Engineer: The target is a phage protein, and the binder is a nanobody.

Target sequence: MDKDFVLQMANTIKDQLVGMTSLNVIRSWGIGNFVATEYKSMAALKFPVNGRLFRGNVIIAYNALDYYEVYLQNYAGTECIGEEVYFDELGCVIDEAVERGKDEAEYRRFLLKECFS

Starting nanobody: QVQLVESGGGLVQPGGSLRLSCAASGFPFLLYIMNWVRQPPGKGLEWVSAITLLGRTTYYADSVEGRFTIIRDNDKKMVYLQMTSLKTEDTAVYYCARVPPGRRPKSLRKAKPEGQGTQVTVSS

The predicted pose of the binder on its target:
């Protein structure tokens, strides 16, 4: 795959993610440096996270049908957490899997414990 | 400055063929889904076709599927619409349009013209 396309697509994904997701939410993921890469023959953005629910790499790949596919990767393996994701859903999908979870009350209790620990 | 310049329109008989061209400049062409839309006389815009960034997937309105082919040349920053089996109902001003990636299908169908278009007239 053309390296210029991979770089440009990864930057597009980054701009969409950052533009649609609040900075406080992104910071809550313990996010590291963004890397442009290929994943499963798709142009992708990869970055490490250290969230409440998941620690490892997030991979956002752009497929031939104009969907984003989102993967969580660590030393134990890689799991797809979404395969028909739109640009404005990226933040929400990642936040639920990495930090917030489905139980809002449990997350609020976690945040209170973190504050007093 | 973003520019989309359509050309290749003309007068053609029913059953005929025509190839439209769209020259793009002023934006990162490779990062946009490219579209054709058309405006029949006295009517609003009608979405015709779309092609993804690398040209691997194409989409067509039901009314043109099997008759029209969208093509892109990323090296030349060109989009084409190969039209065959033309009907009088295909008479319209044709425009190319761009949409950023990863958007919902409704956004794809709402791509807005940015050029002056090219007139296609299908008439006996």

How does it sit?

Analyst: All structures and binding effects here are computed, with none measured at the bench. Numbering runs sequentially along each chain, without an antibody scheme.

The binder's Leu30, Leu53 and Leu54 gather around the target's helical Phe5, while binder Arg56, Thr57 and Tyr59 meet the target loop at Ala64 and Leu65. The binder's CDR3 loop, from Pro101 to Pro105, reaches from the target's Met9 and Gln16 across to Tyr86 through Glu89. This design is the template, our running best, until a mutant outranks it.

Engineer: What does Arg103 to Ala do in CDR3?

Analyst: It is predicted to be neutral, so the template stays. Both residues rest against target Phe87, suggesting that this contact needs neither arginine's length nor its charge.

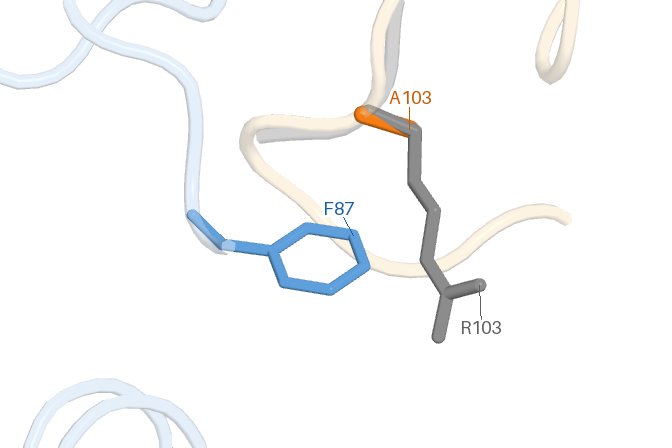
Arg103 to Ala beside target Phe87, with the old side chain gray, the new one orange and target residues blue. Here and below, any dashes link polar atoms that lie close in one sampled model; the discussion ignores those that don't recur across predictions.

Engineer: And Leu31 to Tyr, in CDR1?

Analyst: Predicted affinity decreases sharply. Leucine lies against Gln8 on the target helix, whereas the mutant cannot be placed reliably. The larger ring may not fit, but there are no contacts to confirm that.

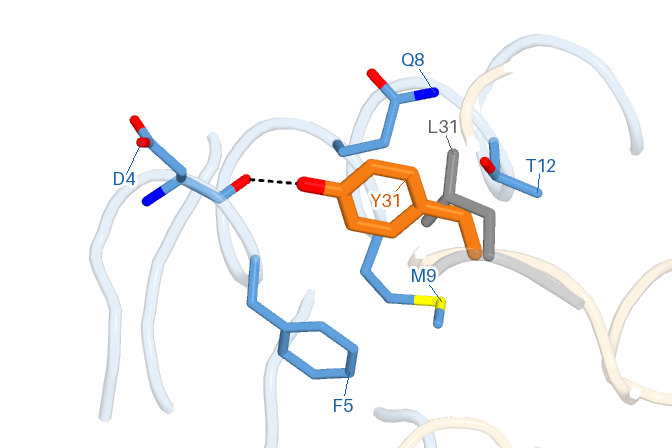
Leu31 to Tyr, with target Phe5, Gln8 and Met9.

Engineer: How about Ile33 to Thr?

Analyst: That is expected to help, and it becomes the template. Isoleucine presses on target Asp66, while threonine only grazes Asp66 and Tyr62. Binder Thr52 also gains a hydrogen bond to the backbone of target Ala64. A smaller side chain may let the neighbouring residues settle.

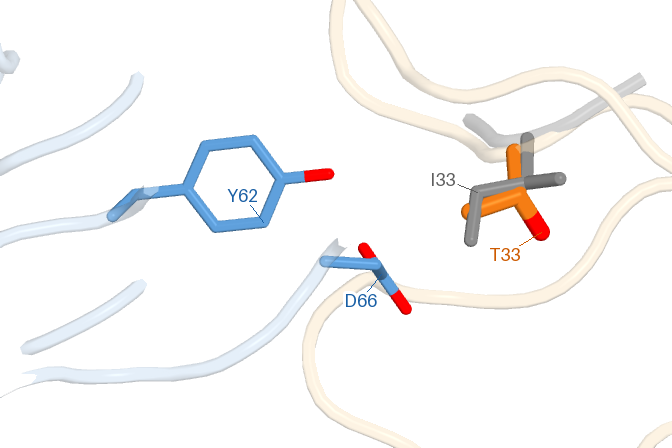
Ile33 to Thr near target Tyr62 and Asp66.

Engineer: What about Leu53 to Met with Leu54 to Trp, in CDR2?

Analyst: The pair is expected to hurt badly. Both new residues still meet target Phe5, and Met53 keeps target Tyr62. Binder Leu31 and Pro100 pick up target Met9 and Phe87, respectively. However, binder Leu30 loses Phe5, and binder Thr52 and Arg56 lose target Ala64. Extra bulk may shift the cluster, though neither edit can be blamed alone.

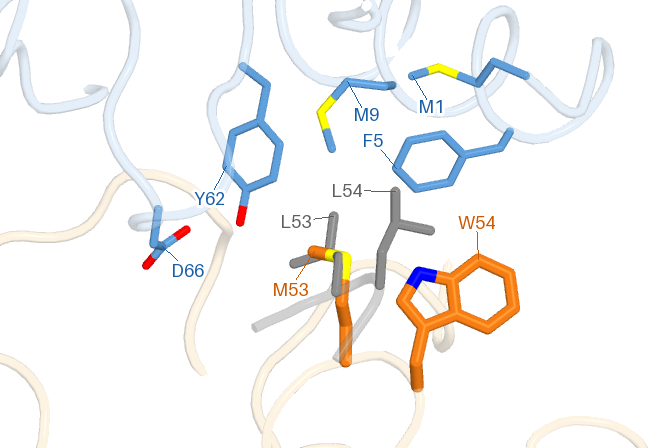
Leu53 to Met and Leu54 to Trp, with target Phe5, Met9 and Tyr62.

Engineer: What happens with Thr33 to Val?

Analyst: Predicted affinity increases, and Val33 enters the template. Threonine's light touch gives way to packing against target Asp66. Valine is about threonine's size but nonpolar, so it may restore contact without isoleucine's extra bulk.

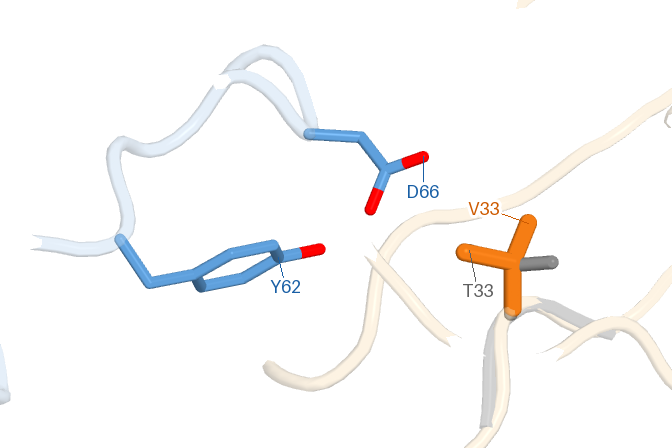
Thr33 to Val beside target Tyr62 and Asp66.

Engineer: Suppose Arg103 to Ala comes with Leu108 to Phe.

Analyst: Together they are expected to enhance affinity, and both are carried forward. Ala103 keeps target Phe87, and Phe108 brushes target Asp66, where leucine has no lasting contact. Binder Arg104 adds packing against target Asp88, although the Thr52 hydrogen bond goes. The neutral result for Ala103 alone points toward Phe108, but that comparison uses a different template, so the credit is uncertain.

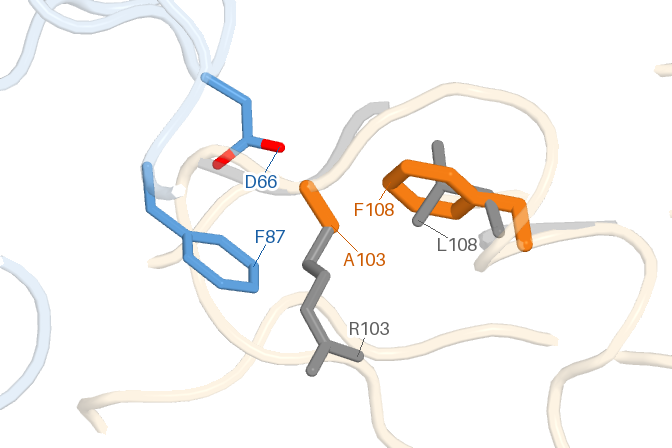
Arg103 to Ala and Leu108 to Phe, with target Asp66 and Phe87.

Engineer: And Leu54 to Met with Pro101 to Ile?

Analyst: This mutant is predicted to be strongly deleterious. Ile101 retains proline's contacts with target Met9, Thr12 and Tyr62, plus its backbone hydrogen bond to Gln16. But Met54 lets go of target Phe5, as does binder Leu53, and binder Thr57 leaves target Ala64 and Leu65. The losses fall in CDR2, though either edit could cause them.

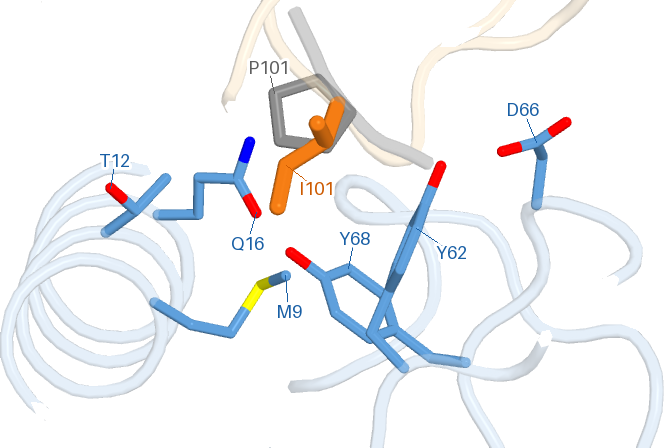
Pro101 to Ile among target Met9, Thr12, Gln16 and Tyr62.

Engineer: What about Pro101 to Thr by itself?

Analyst: It is expected to reduce affinity greatly. Proline nestles between the target's helix and Tyr62, while the mutant has no trustworthy pose. Its ring probably both fills a largely nonpolar space and holds the loop's shape, which threonine would do poorly.

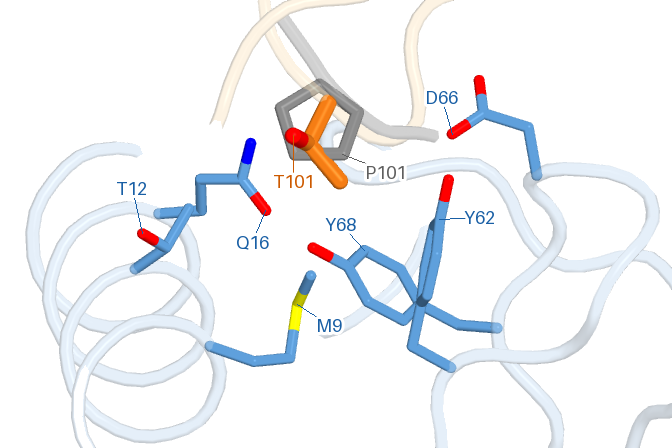
Pro101 to Thr, with target Met9, Thr12, Gln16 and Tyr62.

Engineer: Further along that loop, how does Pro105 to Tyr fare?

Analyst: It is predicted to be harmful. Proline sits against target Tyr86, whereas tyrosine only skims target Leu65 and Asp66. Binder Arg104 also loses packing against target Asp88 and Glu89. Binder Val33, which only grazes Asp66 in this template, makes firmer contact, apparently without making up the loss.

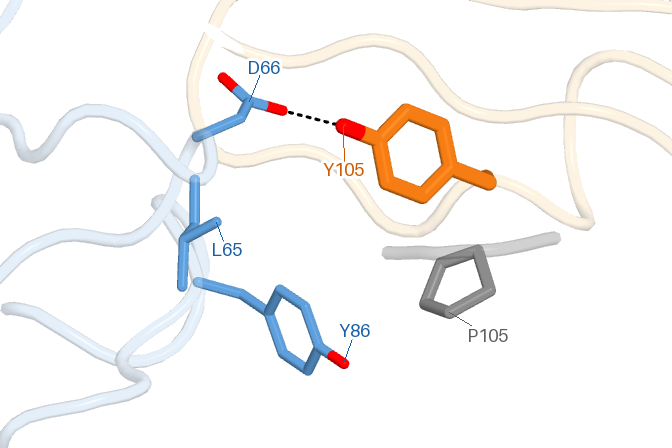
Pro105 to Tyr near target Leu65, Asp66 and Tyr86.

Engineer: What of Leu30 to Ile with Leu54 to Ser?

Analyst: Predicted affinity decreases steeply. Ile30 still reaches target Phe5, but Ser54 has no stable partner, and binder Arg56 loses target Ala64. A small polar serine is a poor substitute for leucine against an aromatic ring, which plausibly explains the result, though this mutant does not isolate it.

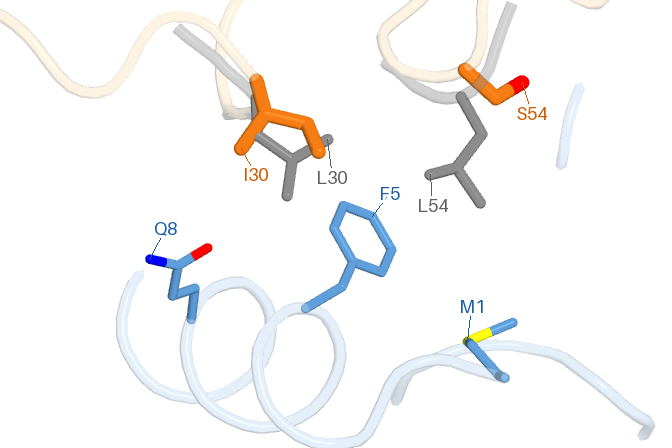
Leu30 to Ile and Leu54 to Ser, with target Met1, Phe5 and Gln8.

Engineer: And Leu53 to Asp with Arg104 to Glu?

Analyst: These are expected to hurt severely, and no dependable pose emerges. In the template, Leu53 lies against target Phe5 and Tyr62, while Arg104 rests on target Tyr86 and forms salt bridges with Asp88 and Glu89. One edit would bury a charge among aromatic rings, and the other would set an acid against acids. Either could be enough.

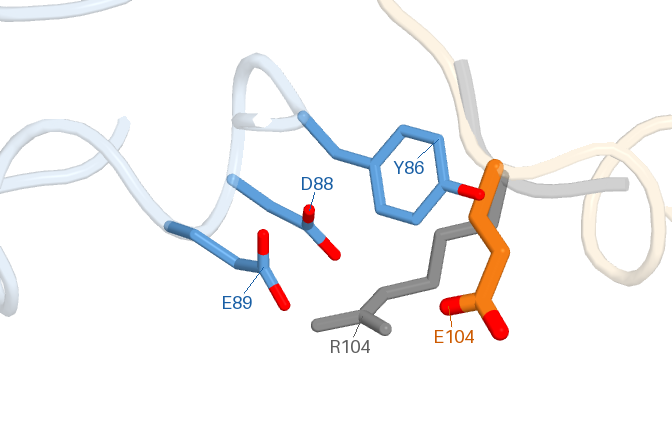
Arg104 to Glu, with target Tyr86, Asp88 and Glu89.

Engineer: What does Gly102 to Tyr do?

Analyst: It is predicted to be very harmful. Glycine's backbone hydrogen-bonds to target Asp66 and to the backbone of Phe87. The mutant's placement is uncertain, but such a close approach probably leaves no room for a ring.

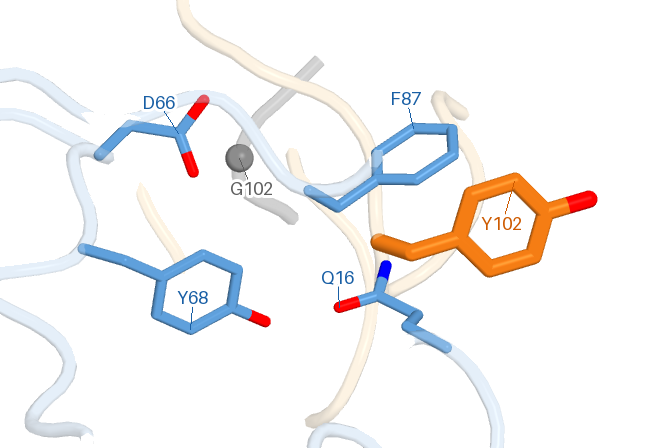
Gly102 to Tyr laid onto the template's pose, with target Gln16, Asp66, Tyr68 and Phe87.

Engineer: How about Val33 to Ile with Leu53 to Tyr?

Analyst: The combination is expected to reduce affinity substantially. Ile33 presses more firmly on target Asp66, Tyr53 keeps target Phe5 and Tyr62, and binder Leu31 gains Phe5. Yet binder Leu54 loses Phe5, and Thr57 loses its hold on target Ala64 and Leu65. The two larger side chains may push CDR2 out of place.

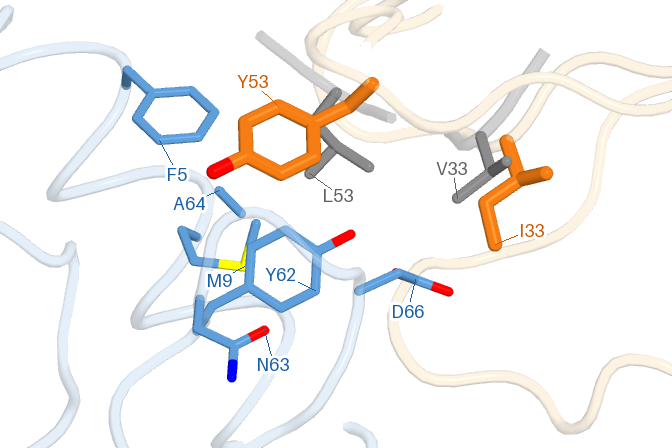
Val33 to Ile and Leu53 to Tyr, with target Phe5, Tyr62, Ala64 and Asp66.

Engineer: And Leu30 to Ile with Lys110 to Leu?

Analyst: That is predicted to be harmless but no improvement, so the template stays. Ile30 meets target Phe5 as leucine does, and neither residue at 110 holds a target contact. Binder Val33 gains packing against target Asp66, with no evident benefit.

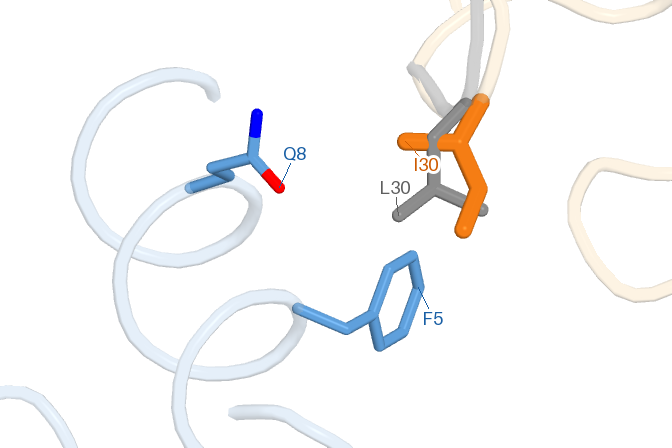
Leu30 to Ile beside target Phe5 and Gln8.

Engineer: What about Pro101 to Asn?

Analyst: Predicted affinity decreases by a wide margin. Asparagine keeps target Met9, Tyr62 and the backbone bond to Gln16, and adds a hydrogen bond to target Tyr68. It loses target Thr12, however, and binder Arg104 loses packing against Asp88, while Val33 gains it against Asp66. The new bond seemingly cannot replace proline's shape and rigidity.

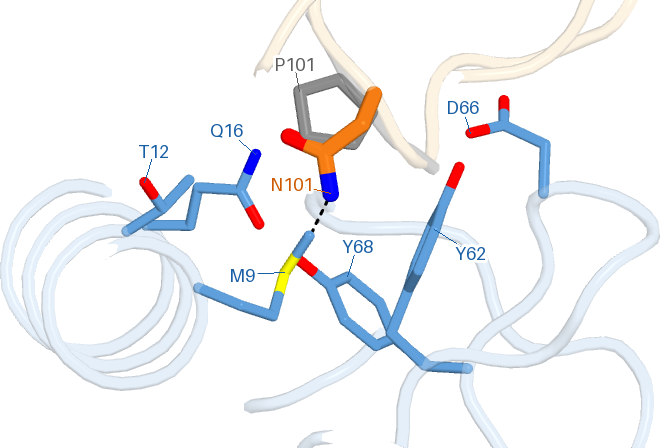
Pro101 to Asn among target Met9, Thr12, Gln16, Tyr62 and Tyr68.

Engineer: Which design ranks highest overall?

Analyst: The template carrying Ile33 to Val, Arg103 to Ala and Leu108 to Phe. Its predicted affinity is far better than the start's, and its interface is modelled with confidence.

Its sequence: QVQLVESGGGLVQPGGSLRLSCAASGFPFLLYVMNWVRQPPGKGLEWVSAITLLGRTTYYADSVEGRFTIIRDNDKKMVYLQMTSLKTEDTAVYYCARVPPGARPKSFRKAKPEGQGTQVTVSS

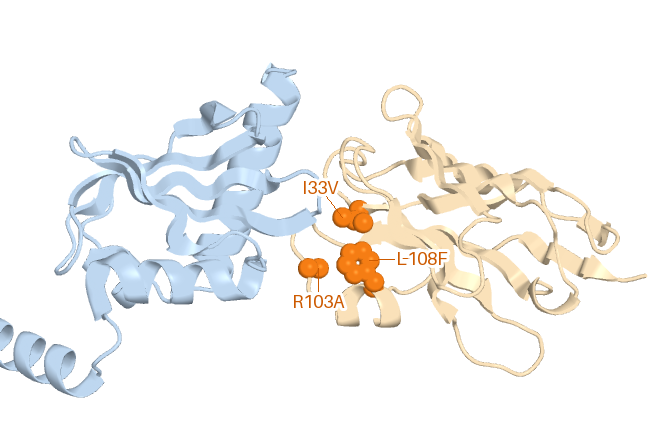
The final complex, with the target pale blue, the binder pale orange and side chains that differ from the start as orange spheres.

Engineer: So what does this target want from a binder?

Analyst: The predictions favor medium aliphatic side chains around its Phe5 and Gln8: leucine at binder positions 31, 53 and 54, and leucine or isoleucine at 30. Binder Thr57 and Tyr59 supply hydrogen bonds to the target's loop backbone, and valine ranks best of the residues tried at 33.

In CDR3, they favor proline at 101 and 105, glycine at 102 for close backbone bonding, and arginine at 104 facing target Asp88 and Glu89. Alanine suffices at 103 and does well alongside phenylalanine at 108.

They argue against large aromatics in the leucine cluster or at 102, replacing either proline, and combinations that put polar residues against Phe5 or an acid against the acidic patch.